Biochemist: The target is a lipoprotein, or possibly one domain of it, and the binder is an antibody Fv, numbered sequentially along each chain.

Target: MRPFLLAALAALALAGCQKSTETAITRTTANGVDTLYSKRTVVDGVARFECMASRSGQCHYLLLDPACRPDAACAKAPIRSFALAVGTTQEFRDLPKGFAQCVSEDRKEQCHRE

Starting Fv: VH: QVQLVQSGAEVKKPGSSVKVSCKASGGTKRYYLDSWVRQAPGQGLEWMGWIYAVFGTTHYAQKFQGRVTITADESTSTAYMELSSLRSEDTAVYYCARLEIGGAYWGQGTLVTVSS VL: DIQMTQSPSSLSASVGDRVTITCRASQGILSTLNWYQQKPGKAPKLLIYDASSLKSGVPSRFSGSGSGTDFTLTISSLQPEDFATYYCQQLFDAPFTFGQGTKVEIK

Computed backbone of the complex, before any changes:
């Protein structure tokens, strides 16, 4: 770990409350066309989901407990299951920190393949 | 800003079909849904269906299933709505509307009158 | 289908009044709800998307709130140009149904 990174974090903490921003992009492309394109941003605990493209006309989301991995079976049920039409957004303010997700063109009951 | 311009008013007889066009200009986005919405005289807005033009994917309200066909021609930036087996209750203004992130844009409307 | 019920169906108000219009969904729709303004002979115009996000260029006297099943459009100080019919629309599940409308008339 480099001393400069620790000094930068300490300087930001001393300047007051620090905004946190996380971005996750799910994007698949075939023949030059996006078949799935979704953007999630988390700013100060507010998660915003944008559906920009999906072959079905809707992006389908499963949001998972932080203990779950999207590529494995999990005993815990998804914390959210929802869809967004292309050109729509959805915010959540009550998601646990570190939640996992998968995004798909069609509705799924689970993120992993069986 | 995207602008949607629709075809002109039509007078139709019961049992016939109508096809309304909606031409887009000024838009830069490739991925969008074009919806069709109608409004009978003195009534509210009624959603009919959408098309996701880049794939030709459609969804129709059950009320119109079997009578409505929504298509798009990306080369001319034009969507179409065809309603068949017209009856007097289909007299309405028909709108196209485009849904995009942060926006919803509407055509000027097309009056279709079905005279019995 | 998700039914959207607006209240009231109509109201009379004076310029400067605070106006509140509600929209109730027959099931949870998260915050996937738009508000539109429509004047006679004109197409609807987007005011609010995603329940609470103000469309660019719309006056800040318009605001939206709510999530789940209960939603509110508020006009903080009614202006002469705000006399119109207002519609909510859910975008949670097709068919993307509208409320029946609320007509705001001058008193």
């Amino acid at each position: 770990m480099r001393p400069f990174l620790l000094a930068a974090l300490a300087a930001l903490a001393l300047a007051g409350c620090q905004k946190s921003t996380e971005t996750a992009i799910t994007r698949t492309t075939a023949n030059g066309v996006d078949t799935l394109y979704s953007k999630r941003t988390v700013v100060d605990g507010v998660a915003r989901f944008e559906c920009m493209a999906s072959r079905s006309g809707q992006c389908h989301y499963l949001l998972l407990d932080p203990a779950c991995r999207p590529d494995a079976a999990c005993a815990k049920a998804p914390i959210r299951s929802f869809a967004l039409a292309v050109g729509t957004t959805q915010e959540f303010r009550d998601l646990p920190k570190g939640f996992a997700q998968c995004v798909s063109e069609d509705r799924k009951e689970q993120c992993h393949r069986e | 800003q995207v602008q949607l311009v629709q075809s002109g008013a039509e007078v139709k007889k019961p049992g016939s079909s109508v096809k309304v066009s909606c031409k887009a200009s000024g838009g830069t986005k490739r991925y969008y849904l074009d919806s069709w919405v109608r409004q009978a005289p003195g009534q509210g807005l009624e959603w009919m269906g959408w098309i996701y033009a880049v794939f030709g994917t459609t969804h129709y309200a059950q009320k119109f299933q079997g009578r409505v066909t929504i298509t798009a021609d990306e080369s001319t930036s034009t969507a179409y709505m065809e309603l068949s087996s017209l009856r007097s209750e289909d007299t309405a203004v028909y709108y196209c509307a485009r849904l995009e992130i942060g926006g919803a844009y509407w055509g000027q409307g097309t009056l279709v009158t079905v005279s019995s | 289908d998700i039914q959207m019920t607006q209240s009231p169906s109509s109201l009379s108000a004076s310029v400067g009044d605070r106006v509140t219009i509600t929209c109730r969904a027959s099931q949870g729709i998260l915050s996937t709800l738009n508000w539109y303004q429509q004047k006679p002979g004109k197409a609807p115009k987007l005011l609010i998307y995603d329940a609470s996000s103000l469309k660019s260029g719309v006056p800040s006297r318009f605001s939206g709130s709510g999530s789940g099943t209960d939603f509110t459009l508020t006009i903080s100080s009614l202006q002469p140009e705000d006399f119109a019919t207002y519609y909510c629309q859910q975008l949670f599940d097709a068919p993307f149904t509208f409320g029946q409308g609320t007509k705001v008339e001058i008193k």

Where is the site?

Structural biologist: Mostly on strands. VH sits over target V33 to T35 and the R55 to G57 loop, VL lies near target R48 and Q90, and both reach the stretch around V86. All structures and binding effects here are computed, with no experimental test behind them.

Biochemist: VH Y32H with VL F96Y: good idea or bad idea for binding?

Structural biologist: Neither, really. Predicted binding holds steady. Either residue at VH 32 only grazes target V86. VL F96 rests against target A85, while tyrosine just brushes A85 and Q58, at no evident cost. The starting design remains the template, the best so far, on which each round builds.

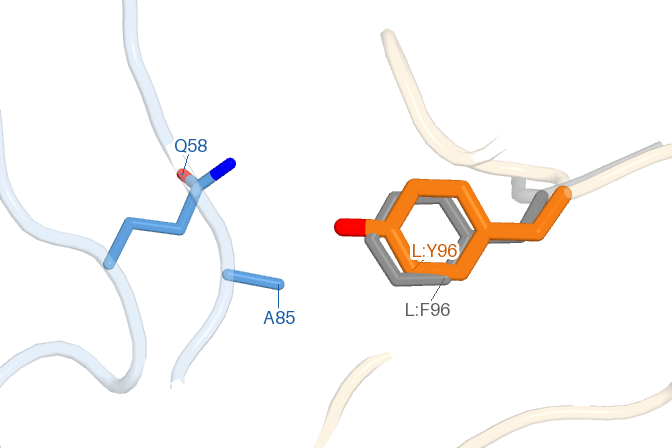
VL F96Y near target Q58 and A85, with the old side chain gray, the new one orange and target residues blue. Each close-up shows one of several predicted models, with close polar atoms joined by dashes; some don't hold up in repeat predictions, and the text doesn't count them.

Biochemist: Sort VH L99Y with VL L30E into a bin: stronger binder, weaker binder, or no change.

Structural biologist: A much weaker binder, as modeled. VH 99 loses its packing on target T88. At VL 30, glutamate gains a salt bridge to target R80 but gives up leucine's contact with F82. Lost hydrophobic packing at either position could be responsible.

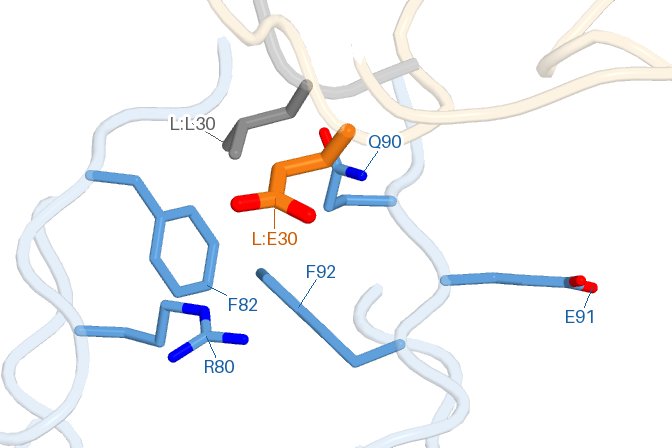
VL L30E beside target R80, F82, Q90 and F92.

Biochemist: What is the net effect of VH Y32N/E100D?

Structural biologist: No net effect is predicted. Asparagine drops a glancing contact with target V86, and aspartate skims G87 as glutamate does. Both positions seem peripheral.

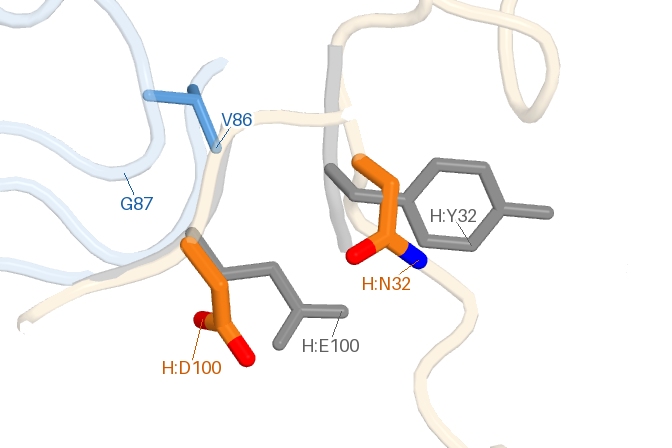
VH Y32N/E100D near target V86 and G87.

Biochemist: Is VH Y31L/Y32N with VL S53T a good idea or a bad one?

Structural biologist: A bad one; predicted binding drops sharply. VH Y31 hydrogen-bonds to target D34 and lies against A53, whereas leucine has no hydroxyl and makes only faint contacts. VL 53 loses a light touch on target R48. Since VH Y32N is tolerated in the previous round, I suspect Y31L, though it isn't isolated.

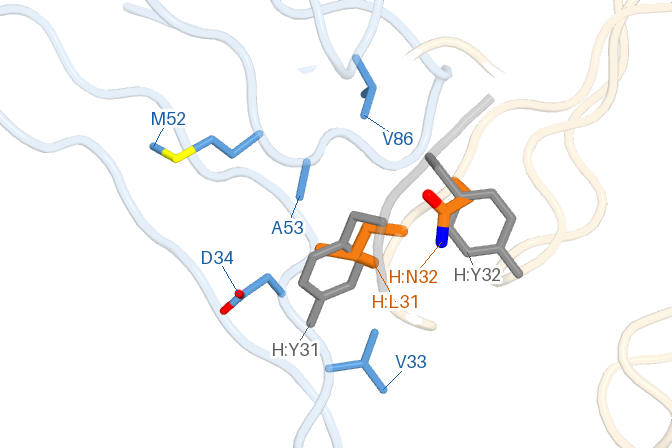
VH Y31L/Y32N with target D34, A53 and V86.

Biochemist: Which bin for VH K29Y/G103A with VL T32A: stronger, weaker or unchanged?

Structural biologist: Unchanged, by prediction. VH 29, previously free, now packs against target M52 and bonds to its backbone, while the alanines contribute little contact. Hydrogen bonds to target G32, D34 and R55 disappear elsewhere, perhaps canceling the gain.

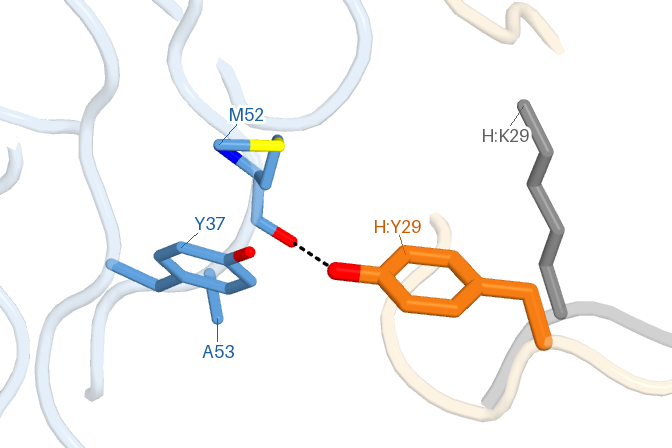
VH K29Y near target Y37, M52 and A53.

Biochemist: What does VL S53R/A94K do on balance?

Structural biologist: It gives a net gain in predicted binding and becomes the template. VL S53 merely brushes target R48; arginine forms a salt bridge with E91, despite R48's nearby positive charge. At VL 94, lysine packs against and hydrogen-bonds to target Q58, which alanine doesn't reach. Either longer side chain could supply the benefit.

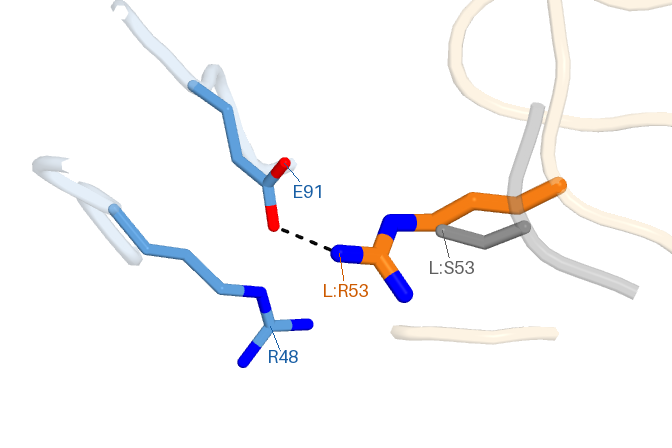
VL S53R with target R48 and E91.

Biochemist: VH Y52Q/F55I with VL L30M: good idea or bad?

Structural biologist: Neither; modeled binding stays level. VH 52 trades broad packing on target S54, R55, G57 and V86 for a hydrogen bond to the S54 backbone. VH I55 leaves target V33 and T35 but touches A53 and R55, and VL M30 still covers F82 and F92. These look like adequate substitutes, but the template stays.

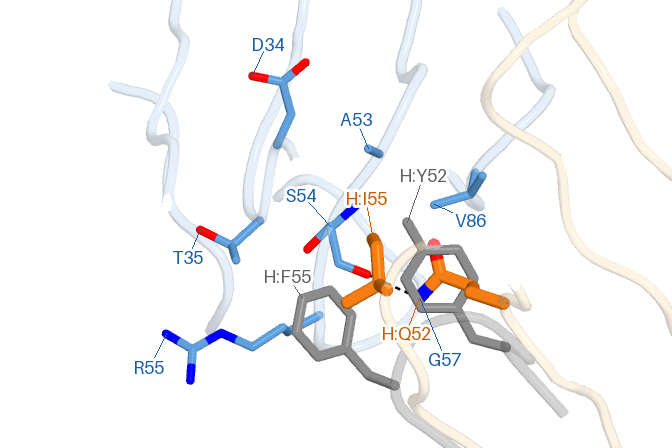
VH Y52Q/F55I around target A53, S54, R55 and G57.

Biochemist: Stronger, weaker or no change for VH L33F/F55D?

Structural biologist: Far weaker, the prediction says. In the template, VH L33 touches target A85, and VH F55 covers V33, T35 and R55. The variant can't be placed reliably, so its contacts are unknown. Crowding at VH 33 or a charge against V33 is only a guess.

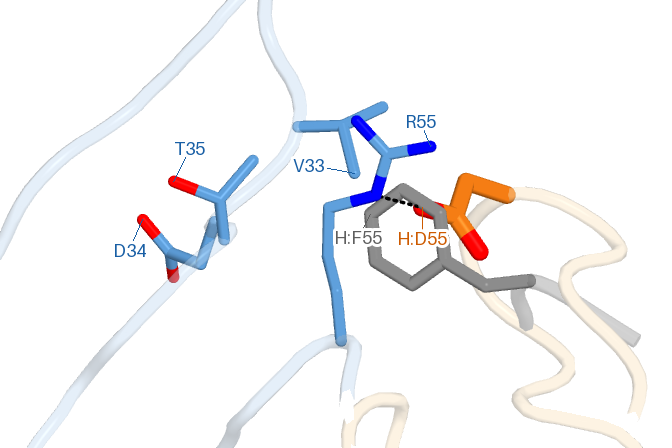
VH F55D with target V33, T35 and R55.

Biochemist: What is the net result of VH Y31N with VL S31D/K94R?

Structural biologist: A large net loss in computed binding. VH N31 keeps target A53 but loses the D34 hydrogen bonds, probably for lack of reach. VL R94 gives up lysine's bond to target Q58. VL D31 preserves serine's bonds to Q90, making it the least likely culprit.

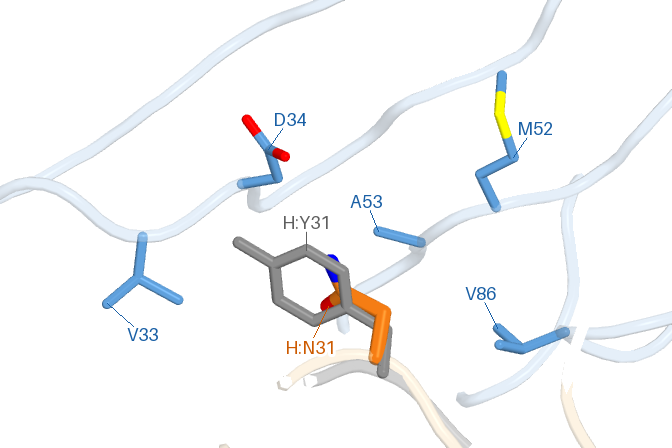
VH Y31N near target D34, M52 and A53.

Biochemist: Good or bad idea: VH Y32A/Y52S with VL D50S?

Structural biologist: Bad; expected affinity falls steeply. VH S52 loses tyrosine's packing on the target loop and, unlike glutamine, offers nothing in exchange, which is the likeliest cause. VH 32 has little contact to lose, and VL 50 still bonds to target T89, now at its backbone.

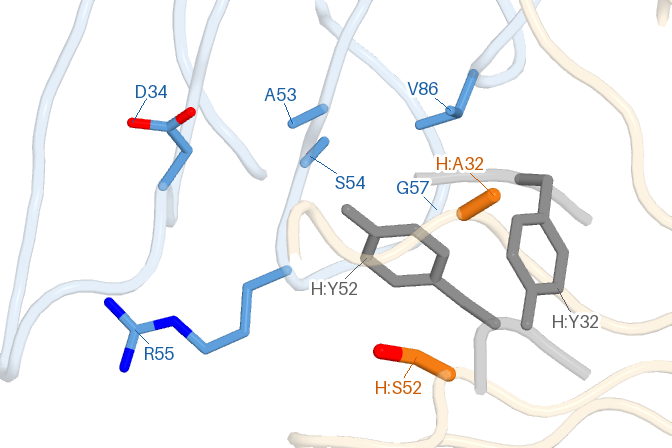
VH Y32A/Y52S with target S54, R55, G57 and V86.

Biochemist: How would you bin VH L99F with VL L30F?

Structural biologist: As a weaker predicted binder. VL F30 keeps leucine's partners and adds target R80, but VH F99 loses T88, just as tyrosine does. That suggests a ring fits poorly at VH 99, although both rounds also alter VL 30.

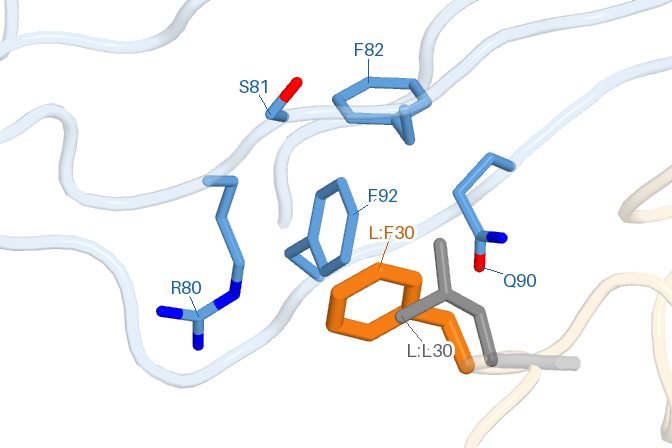
VL L30F beside target R80, F82, Q90 and F92.

Biochemist: Where does VH F55Y/T57I leave binding overall?

Structural biologist: At a large predicted loss. In the template, VH T57 bonds to the backbone of target R55 and rests on S56, while VH F55 lies against V33, T35 and R55. The variant has no dependable pose, so contacts can't tell us whether adding one hydroxyl or removing the other matters more.

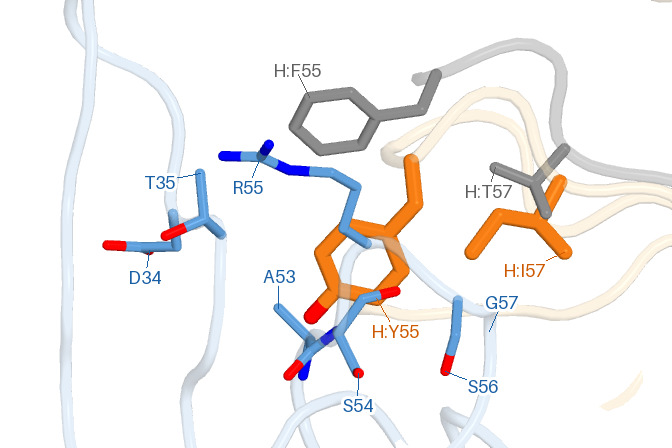
VH F55Y/T57I laid onto the template's pose, near target T35, R55 and S56.

Biochemist: And VH V54P/I101R/G102N, good idea or bad?

Structural biologist: Good idea; predicted affinity rises, and this becomes the template. VH 101 exchanges isoleucine's packing for a salt bridge with target E50. Where glycine has no steady contact, VH N102 takes over the backbone bond to target G87 and hydrogen-bonds to T89, plausibly because an amide suits that polar strand. VH P54 sheds a faint contact with target V33. The credit can't be divided among them.

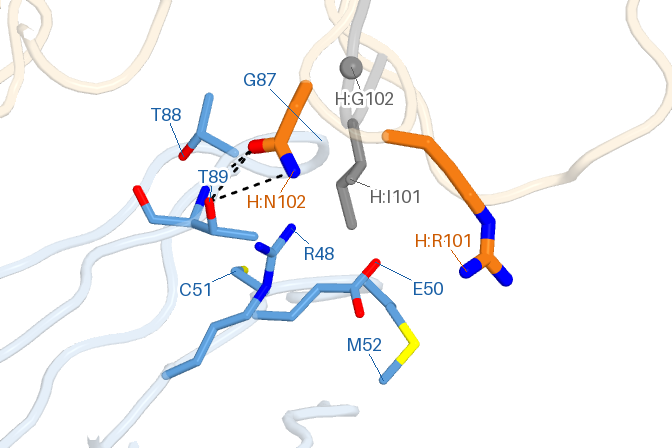
VH I101R/G102N with target E50, G87 and T89.

Biochemist: Sort VH Y52F with VL F92L: stronger, weaker or the same?

Structural biologist: Weaker in the model. VH F52 keeps tyrosine's packing and adds target A53, and VL 92 stays marginal near A83, so local contacts don't explain it. Elsewhere, VH Y31 changes partners and VH N102 loses its bond to target G87, which may matter.

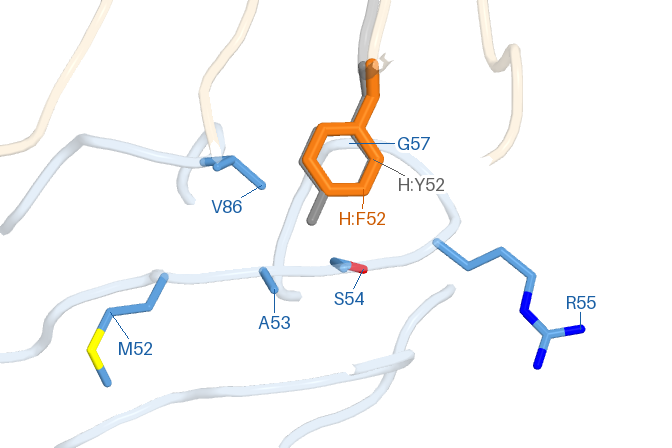
VH Y52F among target A53, S54, R55, G57 and V86.

Biochemist: What is the net effect of putting VH E100Q/A104M into the template?

Structural biologist: A predicted net gain, and both edits carry forward. VH 100 only skims target G87 before and after, and VH 104 has no steady contact either way. VH L99 picks up packing on G87, but the contacts offer little explanation.

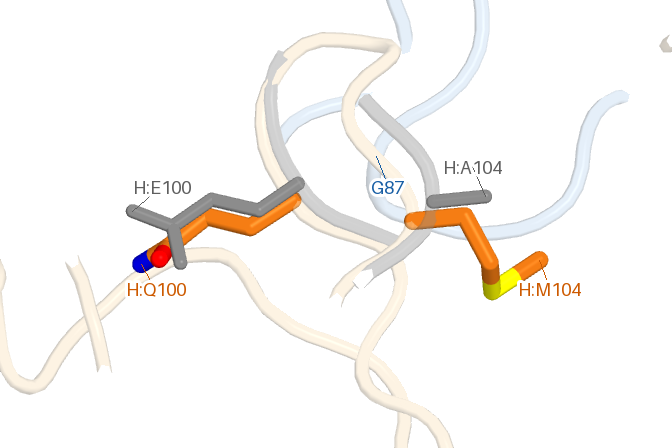
VH E100Q/A104M with target G87.

Biochemist: VH L33R with VL R53Y/F96L: good or bad for binding?

Structural biologist: Bad; computed binding plunges. The edits put a charge where VH L33 meets target V86, remove the arginine paired with E91, and take away the ring on A85. Any could hurt, but no trustworthy pose emerges to show which.

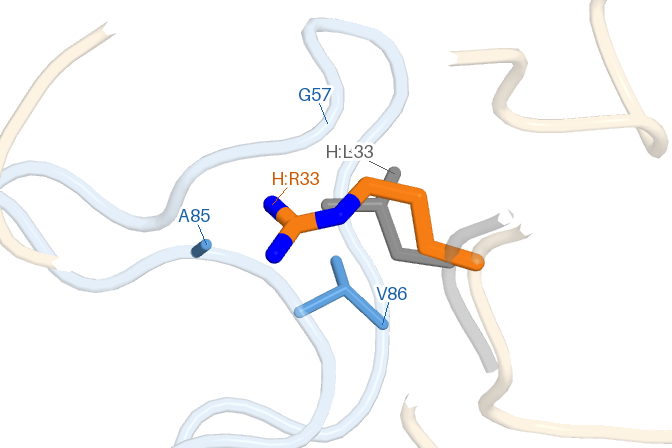
VH L33R near target G57, A85 and V86.

Biochemist: Which bin takes VL L30S/S31Y?

Structural biologist: Weaker binder, by prediction. VL S30 hydrogen-bonds to target Q90 but abandons F82 and F92. VL Y31 lies against target Q90 and E91 without the original bonds to Q90. Swapping the nonpolar and hydrogen-bonding roles seems to suit this patch poorly.

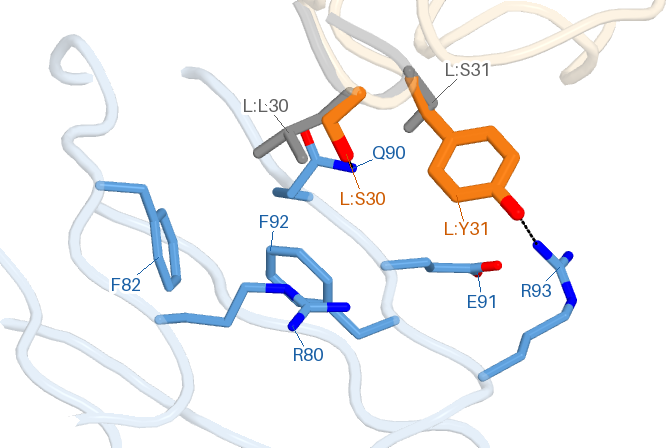
VL L30S/S31Y with target F82, Q90, E91 and F92.

Biochemist: On balance, what comes of VH Y31I with VL L30T/D50Q?

Structural biologist: A net loss in modeled binding. In this template, VH Y31 bonds to target R27 and D34 and contacts Y37, M52 and A53; isoleucine retains only M52. VL T30 loses target F82 while bonding to Q90. VL Q50 removes a negative charge near target E91 and bonds to the T89 backbone, apparently too little compensation.

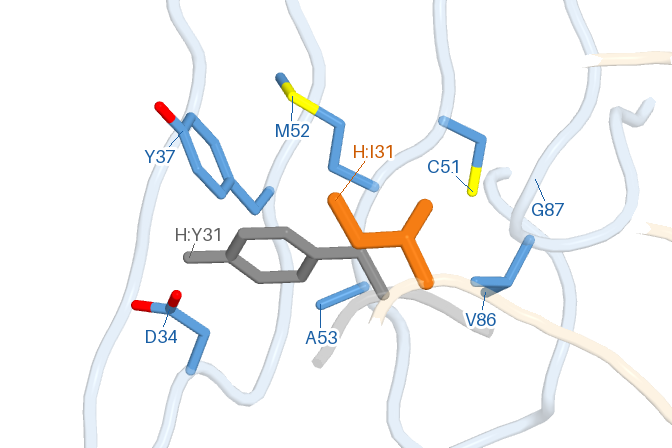
VH Y31I near target D34, Y37, M52 and A53.

Biochemist: Which design comes out best overall?

Structural biologist: The one carrying VH V54P/E100Q/I101R/G102N/A104M and VL S53R/A94K, which is predicted to bind far better than the start.

Final Fv: VH: QVQLVQSGAEVKKPGSSVKVSCKASGGTKRYYLDSWVRQAPGQGLEWMGWIYAPFGTTHYAQKFQGRVTITADESTSTAYMELSSLRSEDTAVYYCARLQRNGMYWGQGTLVTVSS VL: DIQMTQSPSSLSASVGDRVTITCRASQGILSTLNWYQQKPGKAPKLLIYDASRLKSGVPSRFSGSGSGTDFTLTISSLQPEDFATYYCQQLFDKPFTFGQGTKVEIK

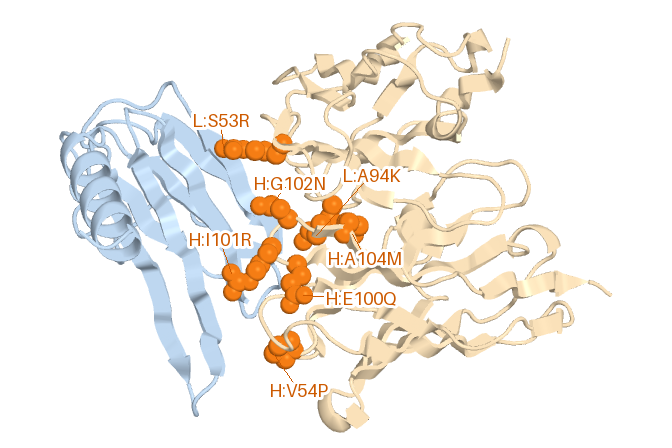
The whole final complex, with the target pale blue, the binder pale orange and side chains that differ from the start as orange spheres.

Biochemist: So what does this target want from a binder?

Structural biologist: The edits come in groups, so individual preferences are inferences. The predictions favor tyrosine at VH 31, combining packing with a hydrogen bond to target D34. Along the target's R55 loop, they favor VH Y52, F55 and T57, with Q52 and I55 tolerated together. Leucine suits VH 33 and 99 against target V86 to T88. At VL 30, leucine or methionine covers target F82 and F92, while a small polar residue at VL 31 bonds to Q90.

Around that core, they favor polar side chains that reach a partner: VL R53 to target E91, VL K94 to Q58, and VH N102 to T89. VH R101 arrives with a gain too, though its salt bridge to target E50 isn't among the final model's contacts.

They argue against shortening VH 31, serine at VH 52, rings at VH 99, bulk or charge at VH 33, aspartate at VH 55, and polar residues at VL 30. Even the conservative VH Y52F and F55Y each belong to a variant predicted to bind less well, so a similar shape is no guarantee along that loop.